Minibinder design against a DinB-like protein

The target is a DinB-like domain-containing protein from Flavobacteriaceae, and the sequence used here may be just one domain of it. The site is a helical surface and an adjoining loop, approached by a 66-residue minibinder. Everything said here about structure and binding comes from computational prediction, not measurement.

Target sequence: MEYTFDICLKNRHLLERFIKSHTLEELNKIPDGFNNNIIWNIGHSIATQQLLTYGLSGLTPSVSMEFINSYKKGTKPERDVTQEEVCLMHEMLFDTLKTLQRDYKAGIFKDFKEYTLSTTGGTLSKVEHGLDFNNFHEGLHLGCIIQLSKLVKD

Starting binder: SNNPIYLYYKVQLLRAKSQAEREFVLERFLDFIKEPMDEKSPAAKSLIREFLALFKQVVKEAAAAQ

Predicted complex (target, then binder):
């Protein structure tokens, strides 16, 4: 799993670059024809990793349930996030991954609920499958962020 | 408190398994407040006060469980 965690870390650094290169207004902007923004896609990447690992293992996530409920599948921005919230999410990009890797090495992910993905039809039956799918999912949302960035910088 | 900063660090505090880890979480919370917030603002002071109260309660409960 070391390579899987390395890919995730590299993606988190790419997400960090978008935080560092955009203003608060740009991060919150919902362009015409879109239902979300750059900062929502970043939060969604963090929240979905928690659900695919801790959630499907019946464990309490390492972020608040309020954060999960704000960014999980089916949500959208209901208000602008503050600069303080962006700074927190910047911290969370790396802190959640470090915690997840430590917890994985400690072997806490013992009971995993089998889950069939609505997108691919693939079945997740252990946390390693959740970790692998998470890298694909974060890549999809990085692609969304790249397109949103072009529109808000225009 | 429904403040996202408080809620995130509350989770880190409750997950900590030793007093050393709890003290490290408190240090991280206080350092975070100083960076993005004016620590003297009413909002920051309220968050600090509330988190210190939580910290003291968690330490007390951990000691009683021994």

In the starting model, the binder's first helix lies along the target's Thr60 to Ser64 loop and reaches the hydrophobic side chains of Leu88 and Met92. Its second helix and the following loop meet the target around Glu84, Cys87 and Asp95. Mutations always refer to the binder, and each variant is made from the running best and compared with it.

1. The first variant is p.Lys17Gln/p.Lys60Ala, replacing lysines in a loop and in helix 3, neither in steady contact with the target. It ranks better and becomes the running best. The new residues also stay clear of the target, so contacts do not explain the predicted gain.

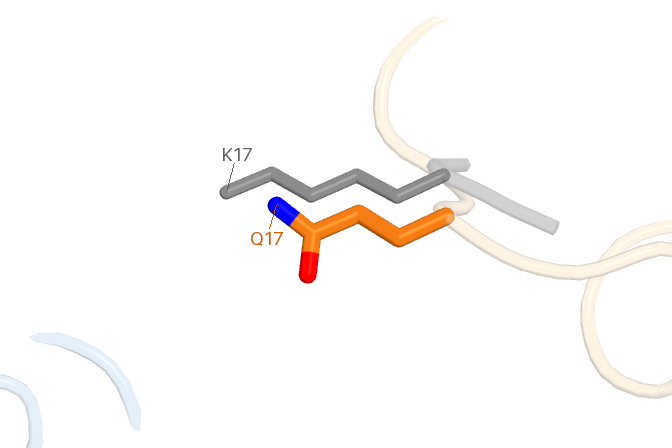
Close-up of p.Lys17Gln, with no target residue near enough to draw; in the close-ups, old side chains are gray, new ones orange and target residues blue. Each close-up shows one of several predicted models, with close polar atoms joined by dashes; the description keeps to bonds found in a majority of the models.

2. The mutation p.Pro36Asn alters the loop after helix 2, where the proline rests against the target's Glu84 and Cys87. The result is a large predicted loss. Asn36 keeps Cys87 but loses Glu84, and the binder shifts. Proline restricts the backbone and offers a small nonpolar surface, and a more flexible, polar residue probably holds this edge less well.

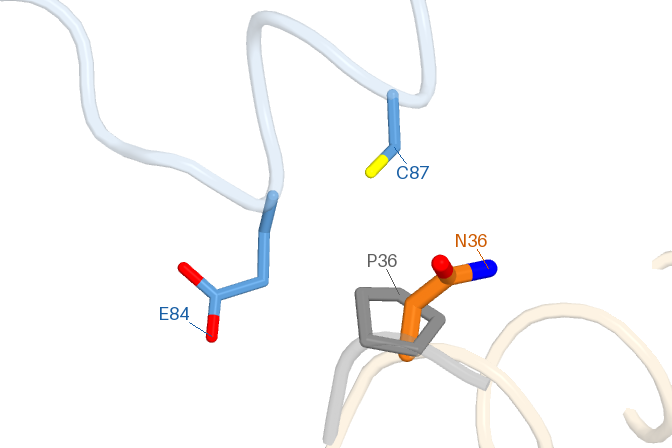
Close-up of p.Pro36Asn with target Glu84 and Cys87.

3. In p.Arg28Glu/p.Phe32Leu/p.Pro36Gln, helix 2 and its loop change together. Arg28 forms salt bridges with the target's Glu91 and Asp95, Phe32 lies on Cys87 and Leu88, and Pro36 meets Glu84 and Cys87. Predicted binding is reduced. The binder takes a different pose, with Glu28 against the target's Thr119, Leu32 against Leu140 and Cys144, and Gln36 touching Cys144 and hydrogen bonding to Asn41 and, backbone to backbone, Asn35. A glutamate facing an acidic patch could disfavor the original site, as could losing either ring, but the effects cannot be separated.

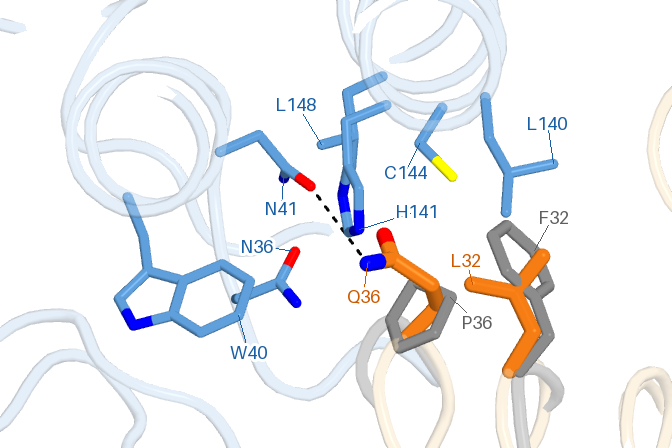
Close-up of p.Pro36Gln/p.Phe32Leu, with the old binder laid onto the new pose, among target residues including Trp40, Asn41, Leu140 and Cys144.

4. Next, p.Ile5Pro/p.Tyr8Leu changes helix 1. Ile5 only grazes the target's Glu84 and Leu88, while Tyr8 sits against Val63, Leu88 and Met92 and hydrogen bonds to Asp95. This variant ranks far worse, and the binder cannot be placed reliably. Leucine is hydrophobic but lacks tyrosine's reach and hydroxyl, and a second proline beside Pro4 may also disturb the start of the helix.

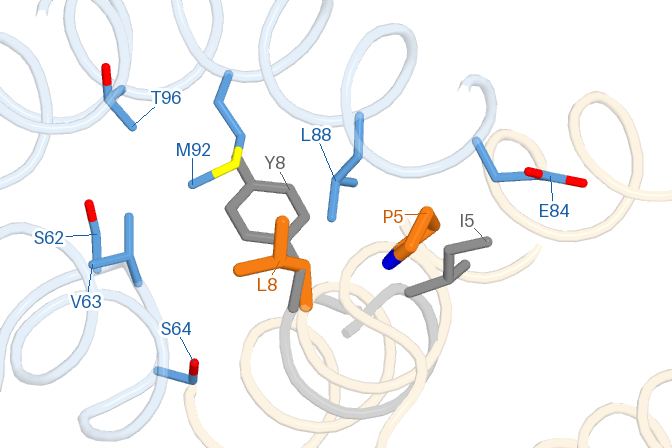
Close-up of p.Tyr8Leu/p.Ile5Pro, laid onto the earlier pose, with target residues including Val63, Glu84, Leu88 and Met92.

5. With p.Glu23Asp, a helix 2 side chain that has no steady target partner is shortened. Predicted binding is essentially unchanged, and the running best stays. Asp23 keeps the charge and likewise finds no partner, which fits a position outside the interface.

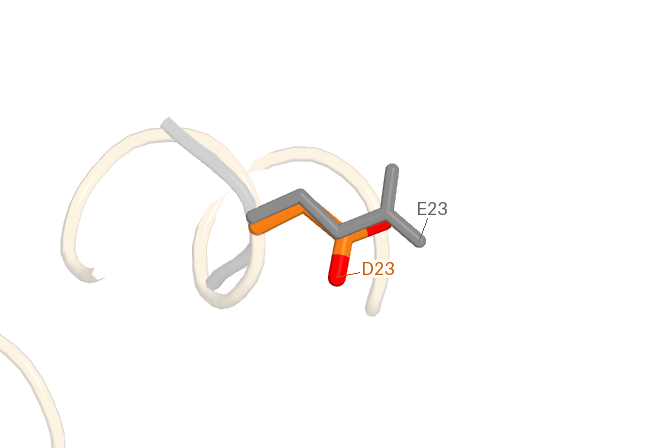
Close-up of p.Glu23Asp, with no target residue near enough to draw.

6. The pair p.Pro4Arg/p.Phe32Ile replaces the proline that touches the target's Glu85 and the aromatic ring over Cys87 and Leu88. It is expected to hurt binding greatly. No dependable pose emerges, although arginine might seem a natural partner for Glu85. Proline may suit the start of helix 1 better, or branched isoleucine may fail to cover the surface that the flat ring does.

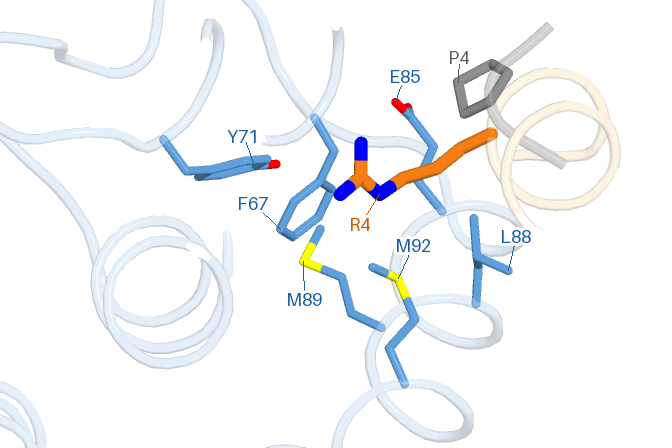
Close-up of p.Pro4Arg, laid onto the earlier pose, with target residues including Glu85, Leu88, Met89 and Met92.

7. Variant p.Pro4Asp/p.Leu7Phe/p.Arg15Ser spans helix 1. Pro4 touches the target's Glu85 and Leu7 touches Glu66, while Arg15 hydrogen bonds to the Thr60 backbone, leans on Ser62 and forms a salt bridge with Asp103. The predicted loss is large, and the binder's position becomes uncertain. Aspartate may be repelled by Glu85, phenylalanine may crowd Glu66, and serine is too short to span arginine's partners. Which of these matters is unresolved.

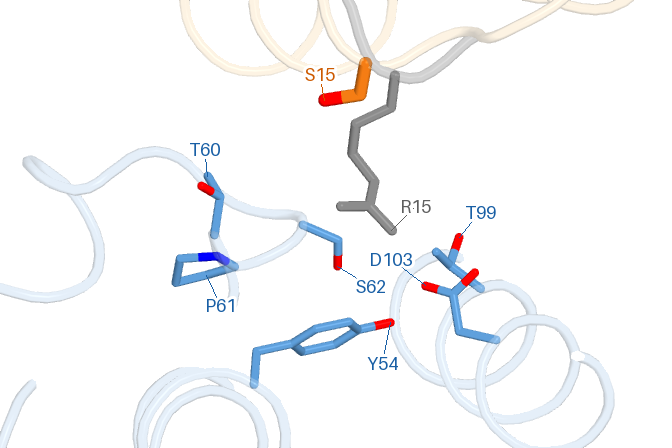
Close-up of p.Arg15Ser, laid onto the earlier pose, with target residues including Thr60, Pro61, Ser62 and Asp103.

8. Both mutations in p.Ile5Val/p.Tyr9Trp fall at the margin of the interface, where Ile5 brushes the target's Glu84 and Leu88, and Tyr9 brushes Leu88 and Glu91. They are predicted to impair binding severely, leaving no trustworthy pose. Such light contacts do not account for this, though the bulkier tryptophan might obstruct the target or upset the binder's own packing.

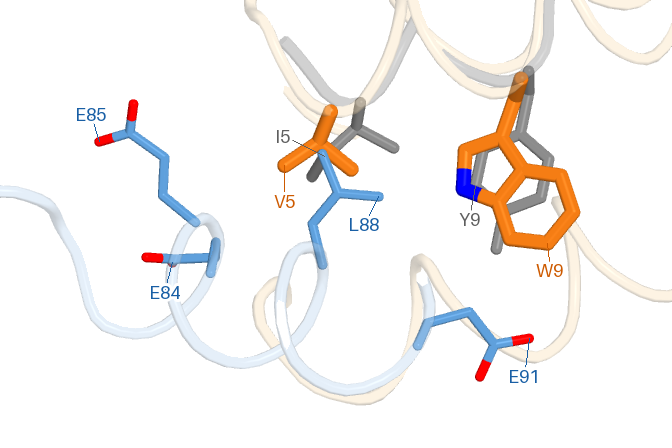
Close-up of p.Ile5Val/p.Tyr9Trp, laid onto the earlier pose, with target Glu84, Glu85, Leu88 and Glu91.

9. In p.Gln12Asn/p.Phe24Asp/p.Glu35Arg, only Gln12 on helix 1 starts with a steady target contact, a hydrogen bond to the Ser62 backbone; the other positions lie on helix 2. Predicted binding is improved, and all three mutations enter the running best. Asn12 preserves the hydrogen bond, Asp24 makes no steady contact, and Arg35 forms a new salt bridge with the target's Glu91. Turning a negative charge positive beside an acidic surface is a plausible reason for the gain, though no variant isolates it.

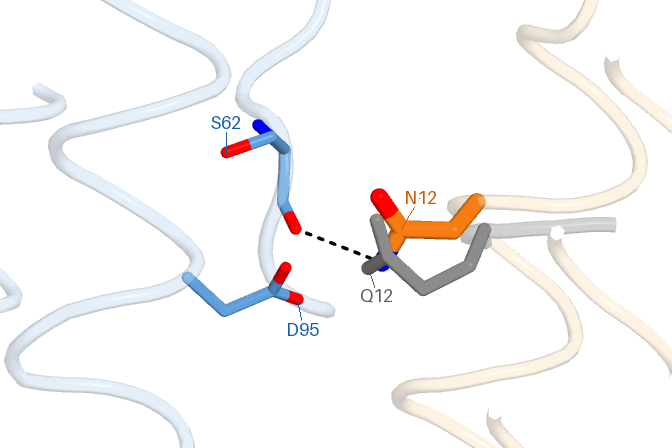
Close-up of p.Gln12Asn with target Ser62 and Asp95.

10. The combination p.Tyr8Glu/p.Arg15Val returns to helix 1. Tyr8 links the target's Val63, Leu88 and Met92 with Asp95, and Arg15 engages Thr60, Pro61, Ser62 and Asp103. The variant ranks much worse and has no well-defined pose. Glutamate would put a charge against hydrophobic residues and near Asp95, while valine's side chain cannot hydrogen bond to the loop. Both could contribute.

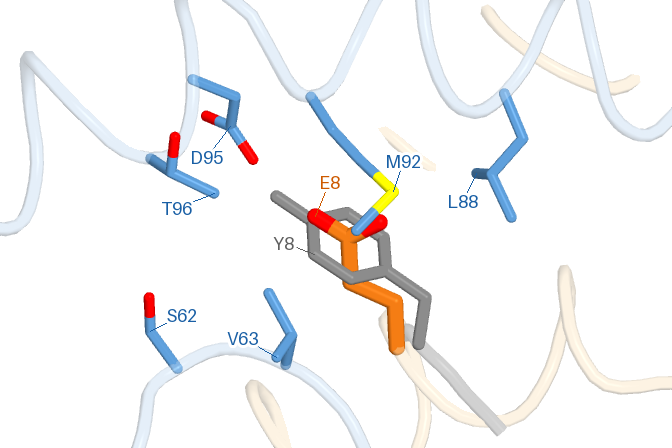
Close-up of p.Tyr8Glu, laid onto the earlier pose, with target residues including Val63, Leu88, Met92 and Asp95.

11. On helix 3, p.Ala43Met enlarges a residue with no steady target contact. The ranking hardly moves, and the mutation is not kept. Met43 stays off the target too. Binder Arg15 picks up contact with the target's Thr60 and a hydrogen bond to the Pro61 backbone, apparently small adjustments of little consequence.

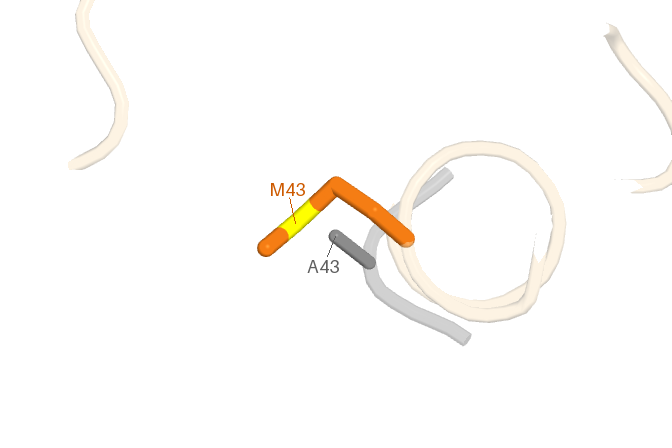
Close-up of p.Ala43Met, with no target residue near enough to draw.

12. Also on helix 3, p.Leu52Arg puts a charge in place of a leucine that does not steadily touch the target. It brings a predicted gain and joins the running best. Arg52 finds no target partner either, but binder Ile5 now settles against the target's Leu88. The benefit is presumably indirect, perhaps through the binder's fold or a net charge better suited to this acidic site.

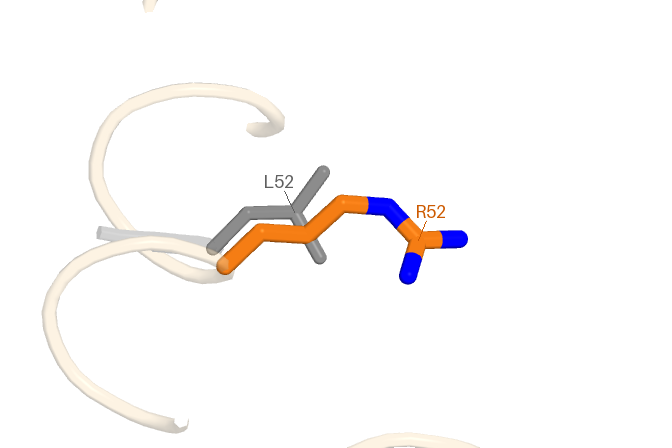
Close-up of p.Leu52Arg, with no target residue near enough to draw.

13. At the binder's N terminus, p.Ser1Asn swaps one polar residue, without a steady target contact, for another. Predicted binding stays about the same, so serine remains. Asn1 gains no partner, and binder Ile5 loses its contact with the target's Leu88. That contact therefore seems to count for little, and is a weak explanation for the previous gain.

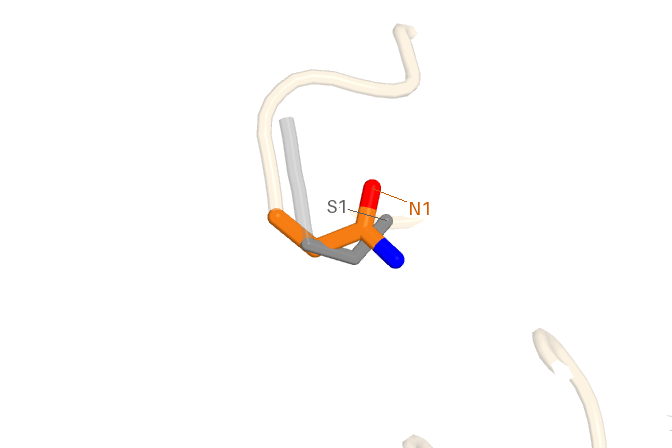
Close-up of p.Ser1Asn, with no target residue near enough to draw.

14. Variant p.Tyr8Lys/p.Arg35Glu replaces the tyrosine that contacts the target's Val63, Leu88, Met92 and Asp95, and the arginine paired with Glu91. A large predicted loss follows, with no reliable placement of the binder. Lysine could in principle pair with Asp95, but is a poor substitute for a ring on a hydrophobic patch. Earlier designs dock with Glu35, so suspicion falls mainly on position 8, although losing the salt bridge may add to the damage.

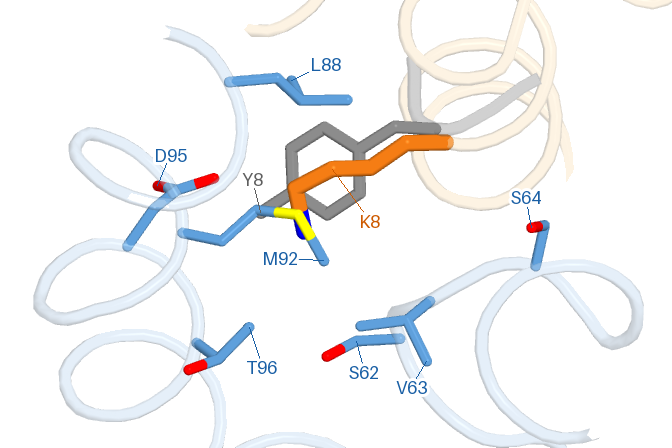
Close-up of p.Tyr8Lys, laid onto the earlier pose, with target residues including Val63, Leu88, Met92 and Asp95.

15. In p.Val11Thr/p.Arg15Asn/p.Glu21Arg, Val11 starts against the target's Ser62, Val63 and Ser64. Arg15 hydrogen bonds to the Thr60 and Pro61 backbone, touches Ser62 and pairs with Asp103, while Glu21 on helix 2 has no steady partner. The variant ranks about level and is not adopted. Thr11, similar in shape to valine, keeps Ser62 and Val63, and Asn15 keeps only the Pro61 hydrogen bond. Arg21 lies against the target's Arg102 despite their like charges, and Tyr8 gains contact with Thr96. The Asp103 salt bridge thus appears dispensable here, though gains and losses may be cancelling.

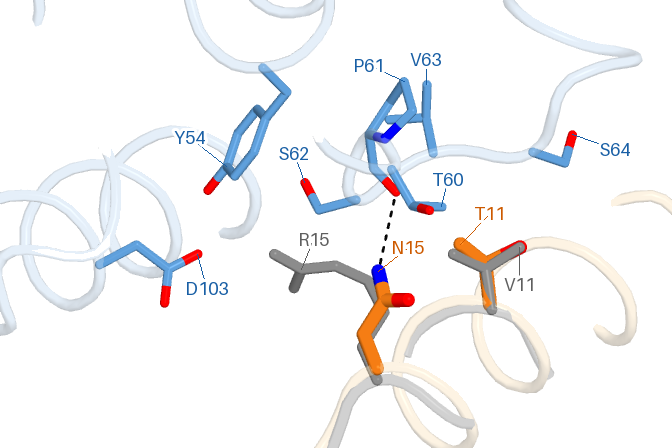
Close-up of p.Arg15Asn/p.Val11Thr with target residues including Thr60, Pro61, Ser62, Val63, Ser64 and Asp103.

16. The set p.Tyr8Leu/p.Val11Met/p.Arg35Pro changes the tyrosine on the target's hydrophobic patch and Asp95, the valine against Ser62 to Ser64, and the arginine paired with Glu91. It is predicted to impair binding greatly, and the pose cannot be determined with confidence. Leucine again lacks the ring and hydroxyl, methionine may be too long to fit against the loop, and proline removes the salt bridge and may distort the end of helix 2.

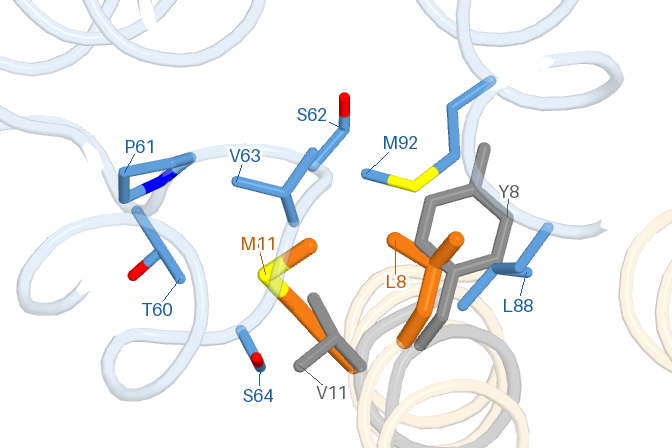
Close-up of p.Tyr8Leu/p.Val11Met, laid onto the earlier pose, with target residues including Ser62, Val63, Ser64, Leu88 and Met92.

The best design overall is variant 12, which carries p.Gln12Asn/p.Lys17Gln/p.Phe24Asp/p.Glu35Arg/p.Leu52Arg/p.Lys60Ala. It ranks far better than the starting binder, and its interface is predicted with confidence.

Final binder: SNNPIYLYYKVNLLRAQSQAEREDVLERFLDFIKRPMDEKSPAAKSLIREFRALFKQVVAEAAAAQ

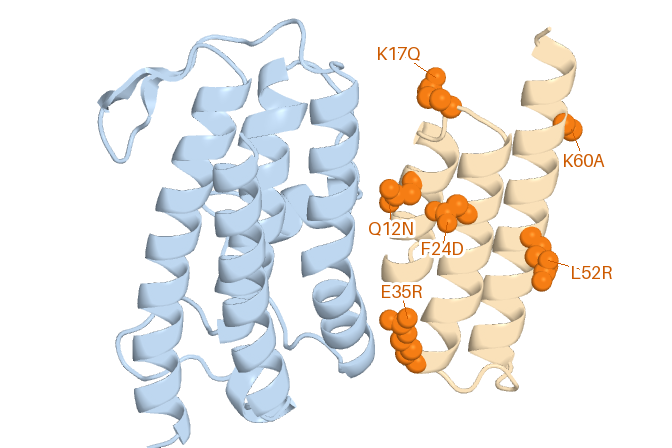
The whole final complex, with the target pale blue, the binder pale orange and side chains that differ from the start as orange spheres.

The predictions favor a binder that covers the target's hydrophobic patch with aromatic rings and meets the neighboring acids with positive charge. Binder Tyr8 lies on Val63, Leu88 and Met92 and hydrogen bonds to Asp95. Every variant replacing it ranks far worse, though each carries other mutations too. Binder Phe32 covers Cys87, Leu88 and Glu91, while Arg28 and Arg35 pair with Asp95 and Glu91, respectively.

Along the target's loop, the models favor a compact side chain at binder position 11 and hydrogen bonds to the backbone from positions 12 and 15. Asparagine or glutamine serves at 12, and arginine at 15, with asparagine tolerated in one combination. At the edges, binder Pro4, Leu7 and Pro36 are worth keeping against Glu85, Glu66 and the Glu84 and Cys87 pair, with the only isolated evidence being for Pro36. Positions away from the target can also bring predicted gains, as Arg52 does. The changes to avoid are removing the rings at 8 and 32, replacing the edge prolines, placing acids opposite the target's acids and, more tentatively, adding bulk at 7, 9 or 11.